# Shaping a nanobody against citrate lyase acyl carrier protein

The starting design is a 117-residue nanobody directed at the citrate lyase acyl carrier protein of Bacillota.

Target sequence: MKILNTAVAGTLESSDVYVKVEPSDTLEISIESVVYNQFAEEIRASVESVLNELGVESGKISINDKGAIDCVIQARVETAIKRAGGNH

Starting nanobody: QVQLVESGGGLVQSGDSLRLSCTASGRISDLDRLGWYRQAPGKRRELVADIDSNGNTNYADSVKGRFTISRDNTKDTVYLQMNSLKPEDTAVYYCNAFNKEKNTYYWGKGTQVTVSS

Predicted starting complex, target first:
């Protein structure tokens, strides 16, 4: 899938994650989290797993995590990518 | 933002050597970690080697003793010297960088390495 438009998913509420995706010629993943020091690598791995599964090769993915579990992070990333790469 | 461009991939025979290069659009001295990952068809992307800003290196067990990562801050380039190549090293090799200040990971588009028996 390709990121063709800017899109968002999720919220900044407790236990949720806010995901923004934007078109880019590079692949960039930016992570902010209330549990950054403890779980940054796990969060990155969860995001990259979804990008790999969906075949995303470029774009800017911005994560603002408020304590979401991995399956929520993955769901919001997938939703944002589908919103960004679907219908025009 | 940092653009990473890989080069040096190709088709080689078992036992051959290749040197991969990854050139950054910005100064690599500003990056906290630089590295190489690879992905074979149908497999997960795996770490091959990385190097931090202090020169500390880390290698996957499967490449220890055969591969060497290095960096040249004056050329904004990270290298992967791959010796004694095997068919199982066949993959797309991706350059990766991490900027801790921005909490941002950057990826290149990859270069194909194919090792025939």
């Amino acid at each position: 899938m390709k990121i063709l438009n800017t899109a968002v998913a999720g919220t900044l509420e407790s236990s949720d994650v806010y995901v923004k995706v934007e078109p880019s010629d590079t692949l960039e993943i930016s992570i902010e989290s209330v549990v950054y020091n403890q779980f940054a690598e796990e969060i990155r791995a969860s995001v990259e797993s979804v990008l790999n599964e969906l075949g995303v090769e470029s774009g800017k993915i911005s994560i603002n995590d408020k304590g979401a579990i991995d399956c929520v992070i993955q769901a919001r990333v997938e939703t944002a990518i589908k919103r960004a790469g679907g219908n025009h | 933002q940092v653009q990473l461009v890989e080069s040096g991939g190709g088709l080689v025979q078992s036992g051959d050597s290749l040197r991969l290069s990854c050139t950054a659009s910005g100064r690599i001295s500003d990056l906290d970690r630089l590295g190489w990952y690879r992905q074979a068809p149908g497999k997960r992307r795996e770490l091959v080697a990385d190097i931090d800003s202090n020169g500390n290196t880390n290698y996957a067990d499967s490449v220890k003793g055969r591969f060497t990562i290095s960096r040249d801050n004056t050329k904004d380039t990270v290298y992967l010297q791959m010796n004694s190549l095997k068919p199982e090293d066949t993959a797309v090799y991706y350059c990766n960088a991490f900027n801790k200040e921005k909490n941002t990971y950057y990826w290149g588009k990859g270069t194909q390495v194919t090792v025939s028996s």

Numbering is sequential along each chain and follows no antibody scheme. All structures here are modeled, so every effect on binding is a prediction rather than a measurement.

The binder's CDR3 loop lies alongside a target strand. Binder N103, Y105 and framework W107 make backbone hydrogen bonds to target I31, I29 and L27, respectively. Between them, binder T104 hydrogen-bonds to target S30 and Y106 rests on target E28. The interface also reaches the target's helical residues Y36, R44, E48 and N52.

Each variant is built from, and compared with, the best design so far: the incumbent.

## N103Q and Y105W

What happens when both CDR3 side chains grow? The pair is predicted to strengthen binding and becomes the incumbent. Q103 keeps the backbone bond to target I31 and the packing on Y36, but loses asparagine's other hydrogen bonds to them. W105 lies against target I31 and R44, as tyrosine did. Its broader ring may cover them better, though this variant cannot separate the swaps.

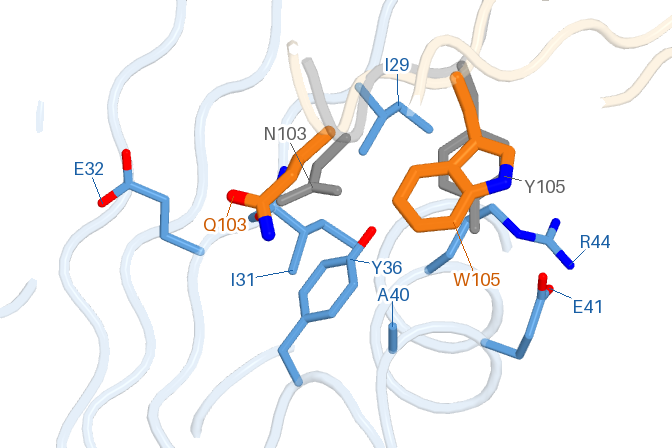
N103Q and Y105W near target I31, Y36 and R44, with old side chains gray, new ones orange and target residues blue. Throughout, dashed lines are the polar contacts of just the one model drawn; the discussion ignores those that don't recur across predictions.

## Y106F

Does the hydroxyl on this CDR3 ring matter? Removing it is strongly favored by the calculation, and F106 is carried forward. Either ring rests on target E28, so the local contacts do not explain the gain. The binder may settle differently: its framework R44 and R45 gain contacts with target N52 and E57, while its Q3 leaves target T26 and its W107 loses a hydrogen bond to target E48.

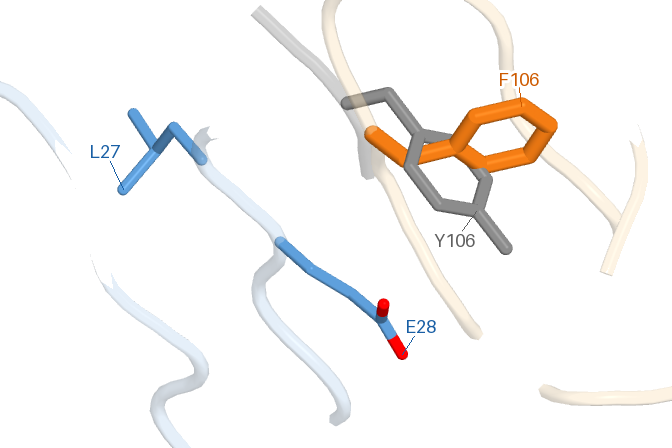
Y106F beside target L27 and E28.

## Q103K

How does a positive charge fare at 103? It is expected to enhance affinity, and K103 joins the incumbent. Lysine retains glutamine's contacts with target I31 and Y36 and adds a salt bridge to target E32, the likely source of the gain.

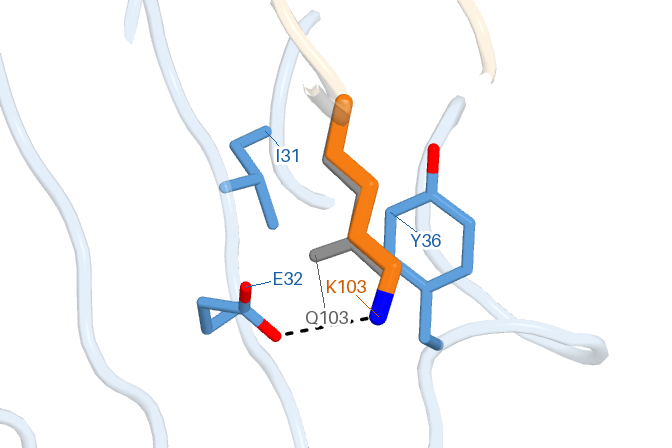
Q103K with target I31, E32 and Y36.

## F106S

Can a small polar residue replace the ring? Serine is predicted to weaken binding sharply, so F106 stays. Where phenylalanine lay against target E28, serine only grazes L27 and E28, and binder R45 loses its hydrogen bonds to target N52 and E57. The position seems to need more bulk.

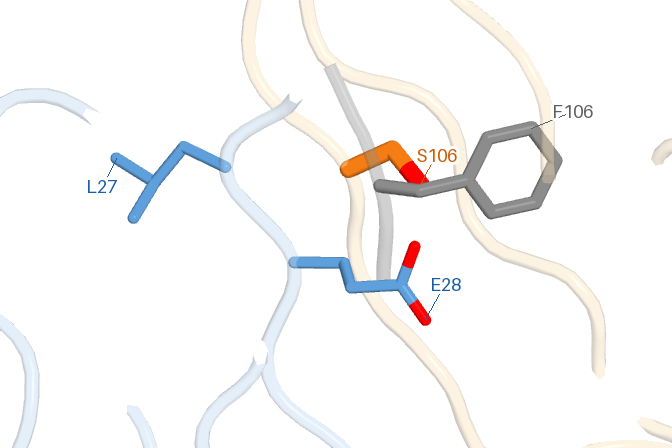
F106S near target L27 and E28.

## F106R

What about arginine in the same place? Predicted binding is essentially unchanged, and the incumbent stands. Arginine preserves the packing on target E28 and adds a salt bridge to it. The cost of stripping water from the charges may cancel that benefit.

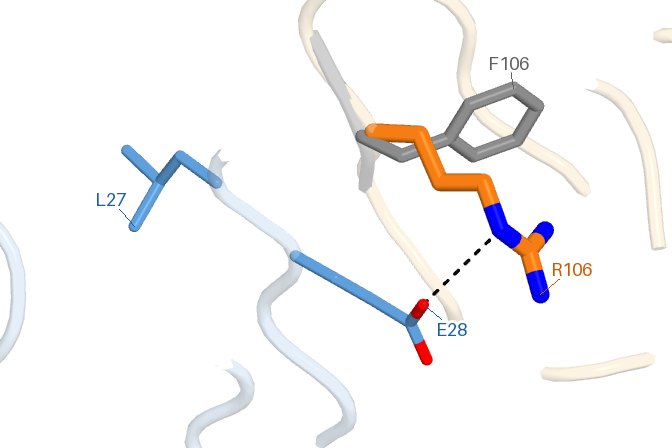
F106R alongside target L27 and E28.

## T104W

How does tryptophan do at CDR3 position 104? It is disfavored by the calculation and is dropped. Threonine touches target E28 and hydrogen-bonds to S30. Tryptophan still touches E28 and hydrogen-bonds there instead, apparently an inadequate exchange.

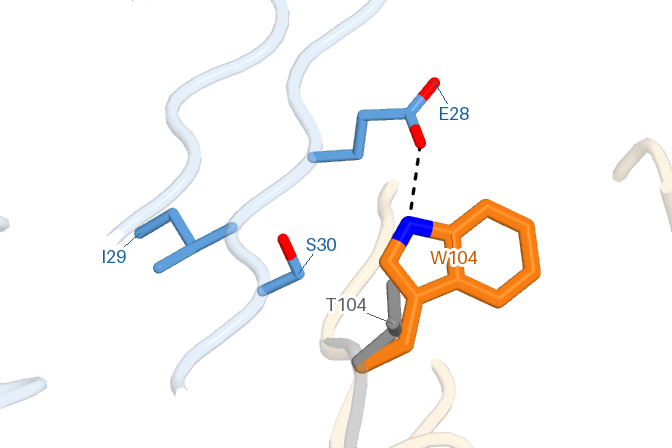
T104W over target E28, I29 and S30.

## T104F

What does a nonpolar ring do there? Phenylalanine is expected to reduce affinity greatly, so T104 remains. The ring lies across target E28 and S30 but cannot replace threonine's hydrogen bond, which may leave those polar groups covered without a partner.

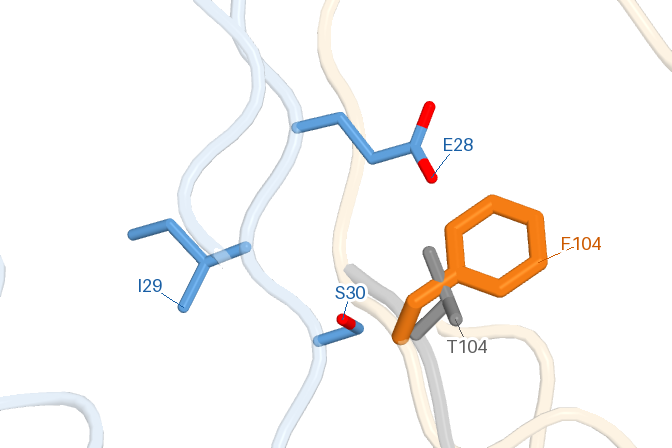
T104F with target E28, I29 and S30.

## K103P

What follows from proline at 103? The calculation strongly disfavors it, and K103 is kept. No reliable bound arrangement emerges. Proline lacks both a charge for target E32 and a backbone NH, so it plausibly disrupts the pairing at target I31 too.

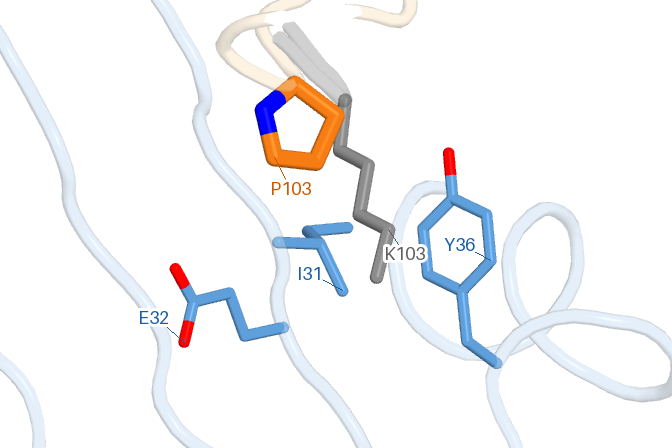
K103P near target I31, E32 and Y36.

## K103S

And serine at 103? A large loss of affinity is predicted, leaving the incumbent in place. Serine keeps the backbone bond to target I31 and hydrogen-bonds to Y36, but the E32 salt bridge disappears. Binder R44 and R45 also lose their contacts with target N52 and E57, suggesting a wider shift.

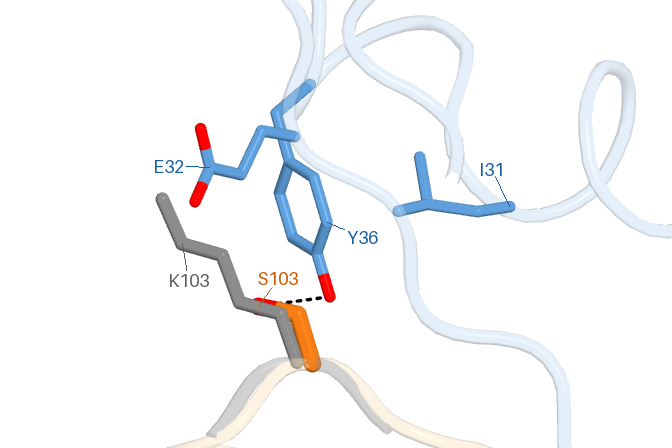
K103S beside target I31, E32 and Y36.

## W105Y and F106I

How do tyrosine and isoleucine work as neighbors? Together they are predicted to weaken binding substantially, and neither is kept. Y105 gains a hydrogen bond to target E41 but loses tryptophan's packing on I31, while I106 still touches target E28. Reduced nonpolar coverage is a possible cause, with each swap's share unknown.

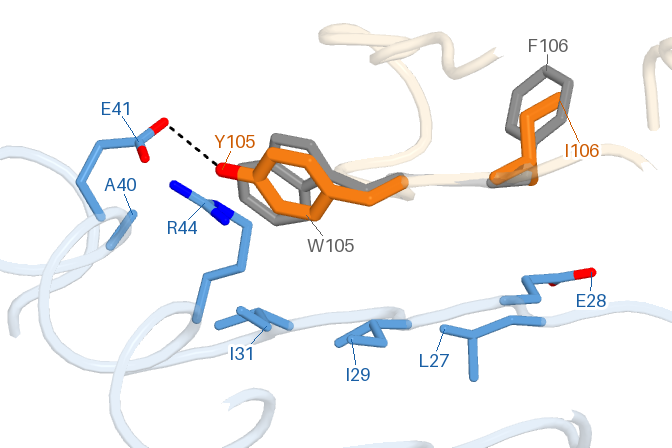
W105Y and F106I among target E28, I31, E41 and R44.

## K103N and F106T

What comes of shorter polar residues at both sites? The combination is heavily disfavored by the calculation and is set aside. The model finds no dependable pose. The swaps remove the charge facing target E32 and the ring on target E28, and either loss could contribute.

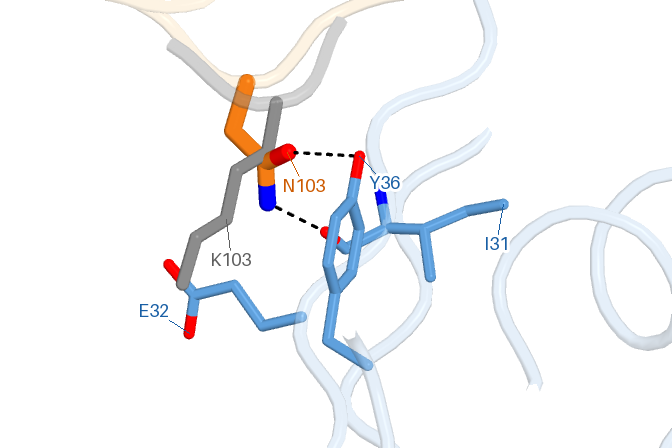
K103N, from the paired swap, near target I31, E32 and Y36.

## K103Y

Can an aromatic residue serve at 103? Tyrosine is expected to reduce affinity, so lysine stays. The backbone bond to target I31 survives, but the side chain trades target E32 and Y36 for packing and a hydrogen bond with N37. These apparently fall short of lysine's contacts.

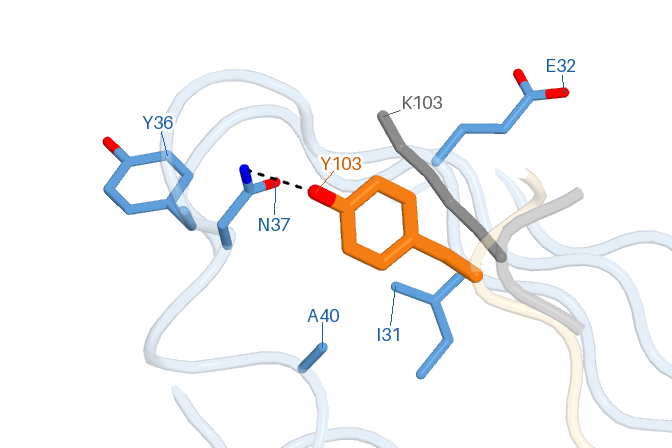
K103Y with target I31, E32, Y36 and N37.

## T104Y and W105N

What if the large ring sits one position earlier? This pair is predicted to weaken binding severely and is not adopted. No trustworthy pose is available to explain why. Both threonine's bond to target S30 and tryptophan's coverage of target I31 and R44 are plausible casualties.

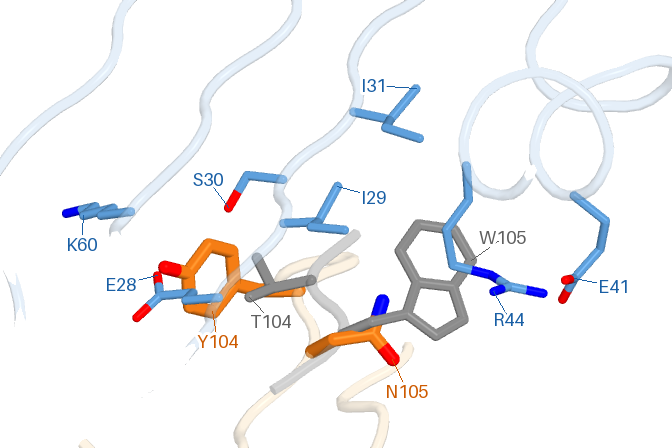
T104Y and W105N laid onto the earlier design's pose, near target E28, S30, I31 and R44.

## F98E

How does glutamate fare earlier in CDR3? The calculation disfavors it by a wide margin, and F98 remains. Phenylalanine only brushes target Y36, and glutamate makes no lasting target contact, so direct contacts explain little. Binder R44 and R45 lose their hold on target N52 and E57, hinting that the ring supports the binder's shape or orientation.

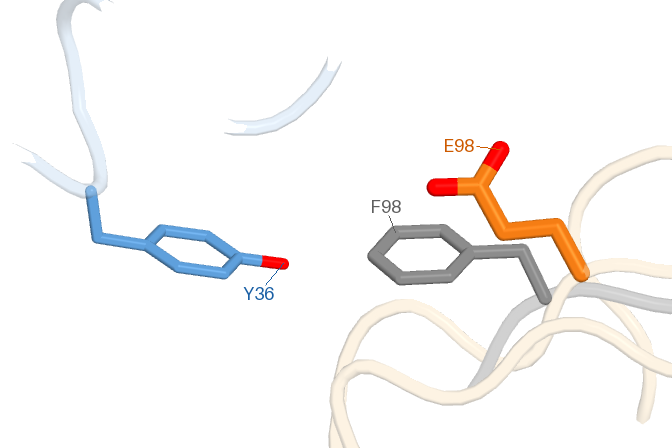
F98E near target Y36.

## T104D

Does an acidic residue suit 104? Aspartate is expected to reduce affinity steeply and is discarded. The complex cannot be modeled with confidence. Threonine sits against target E28, so repulsion between like charges is a reasonable guess.

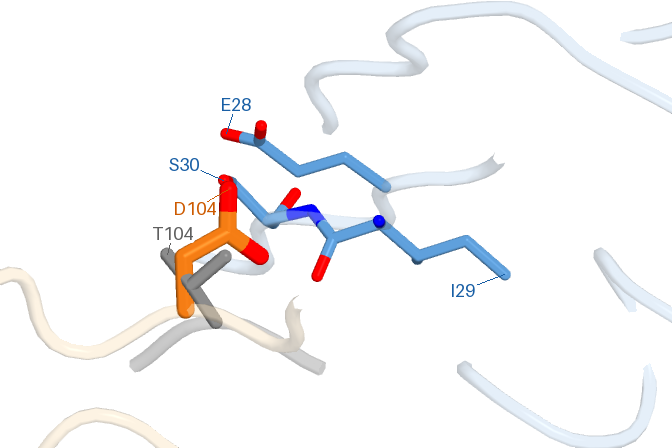
T104D laid onto the earlier design's pose, beside target E28, I29 and S30.

## W105Y

What does tyrosine at 105 do by itself? It is predicted to weaken binding markedly, so W105 stays. Tyrosine retains the contacts with target I29, I31 and R44 and adds a hydrogen bond to E41, yet binder R44 and R45 disengage from target N52 and E57. This isolates tryptophan's advantage in the incumbent, perhaps because its larger surface seats the binder better.

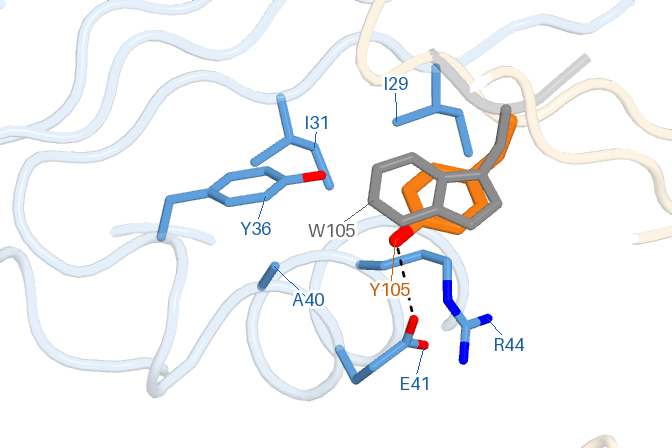
W105Y among target I29, I31, E41 and R44.

## W105E

How does a negative charge fare at 105? Glutamate is strongly disfavored by the calculation, and the incumbent holds. It forms a salt bridge with target R44, but gives up tryptophan's packing on target I31 and comes close to the like-charged E48. The same framework contacts vanish as with tyrosine alone. Charge pairing seems a poor substitute for the broad ring.

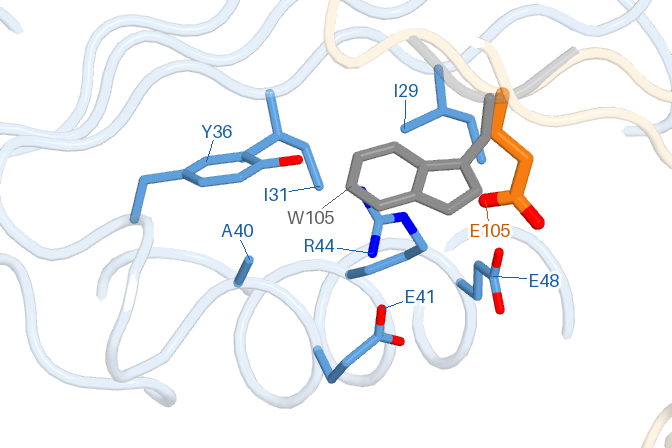
W105E near target I31, R44 and E48.

## F98W and T104L

What is the result of enlarging both residues? Expected affinity stays about level, and the incumbent is retained. W98 reaches target E41, binder R33 forms a salt bridge there, and binder K100 engages target Y36. L104 touches target E28 and S30 without threonine's hydrogen bond. Gains and losses may offset each other, but neither swap is tested alone.

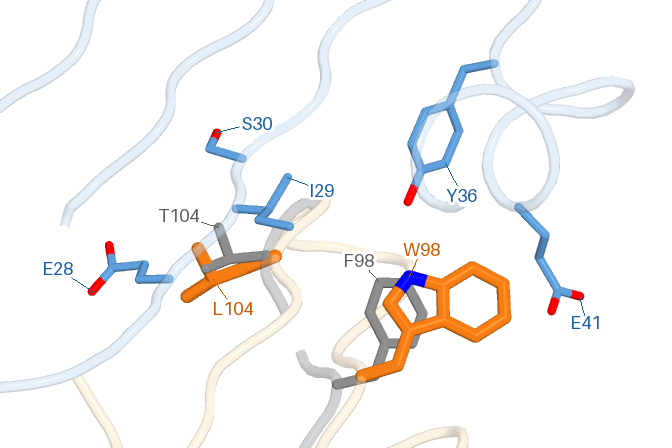
F98W and T104L with target E28, S30, Y36 and E41.

## The resulting design

The best design overall carries N103K, Y105W and Y106F. It is predicted to bind far more strongly than the start, with a confidently modeled interface.

Final nanobody: QVQLVESGGGLVQSGDSLRLSCTASGRISDLDRLGWYRQAPGKRRELVADIDSNGNTNYADSVKGRFTISRDNTKDTVYLQMNSLKPEDTAVYYCNAFNKEKKTWFWGKGTQVTVSS

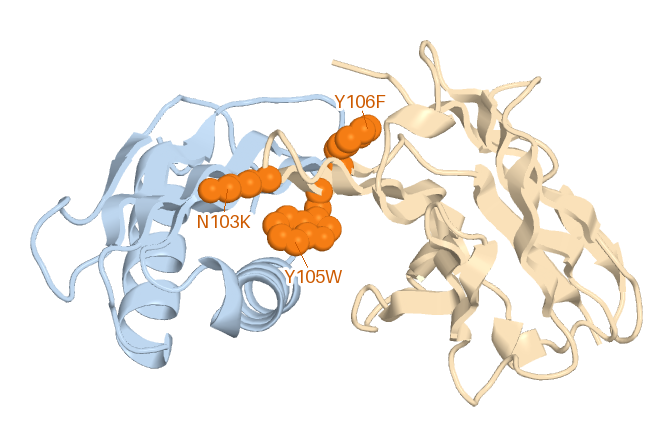
The final complex, with the target pale blue, the binder pale orange and side chains that differ from the start as orange spheres.

## What this target wants

The predictions favor a binder whose backbone at 103, 105 and 107 pairs with target I31, I29 and L27. Along that stretch they prefer lysine at 103 to reach target E32, threonine at 104 to hydrogen-bond with target S30, and tryptophan at 105 to cover target I31 and R44. Position 106 does best with phenylalanine or arginine against target E28. An aromatic residue at 98 and the binder's framework contacts with target N52 and E57 also appear worth preserving.

The calculations argue against proline, serine or tyrosine at 103, aromatic rings at 104, tyrosine at 105, serine or tyrosine at 106, and acidic residues at 98, 104 or 105. A new hydrogen bond or salt bridge does not guarantee better predicted binding, especially when it costs packing or unsettles the rest of the interface.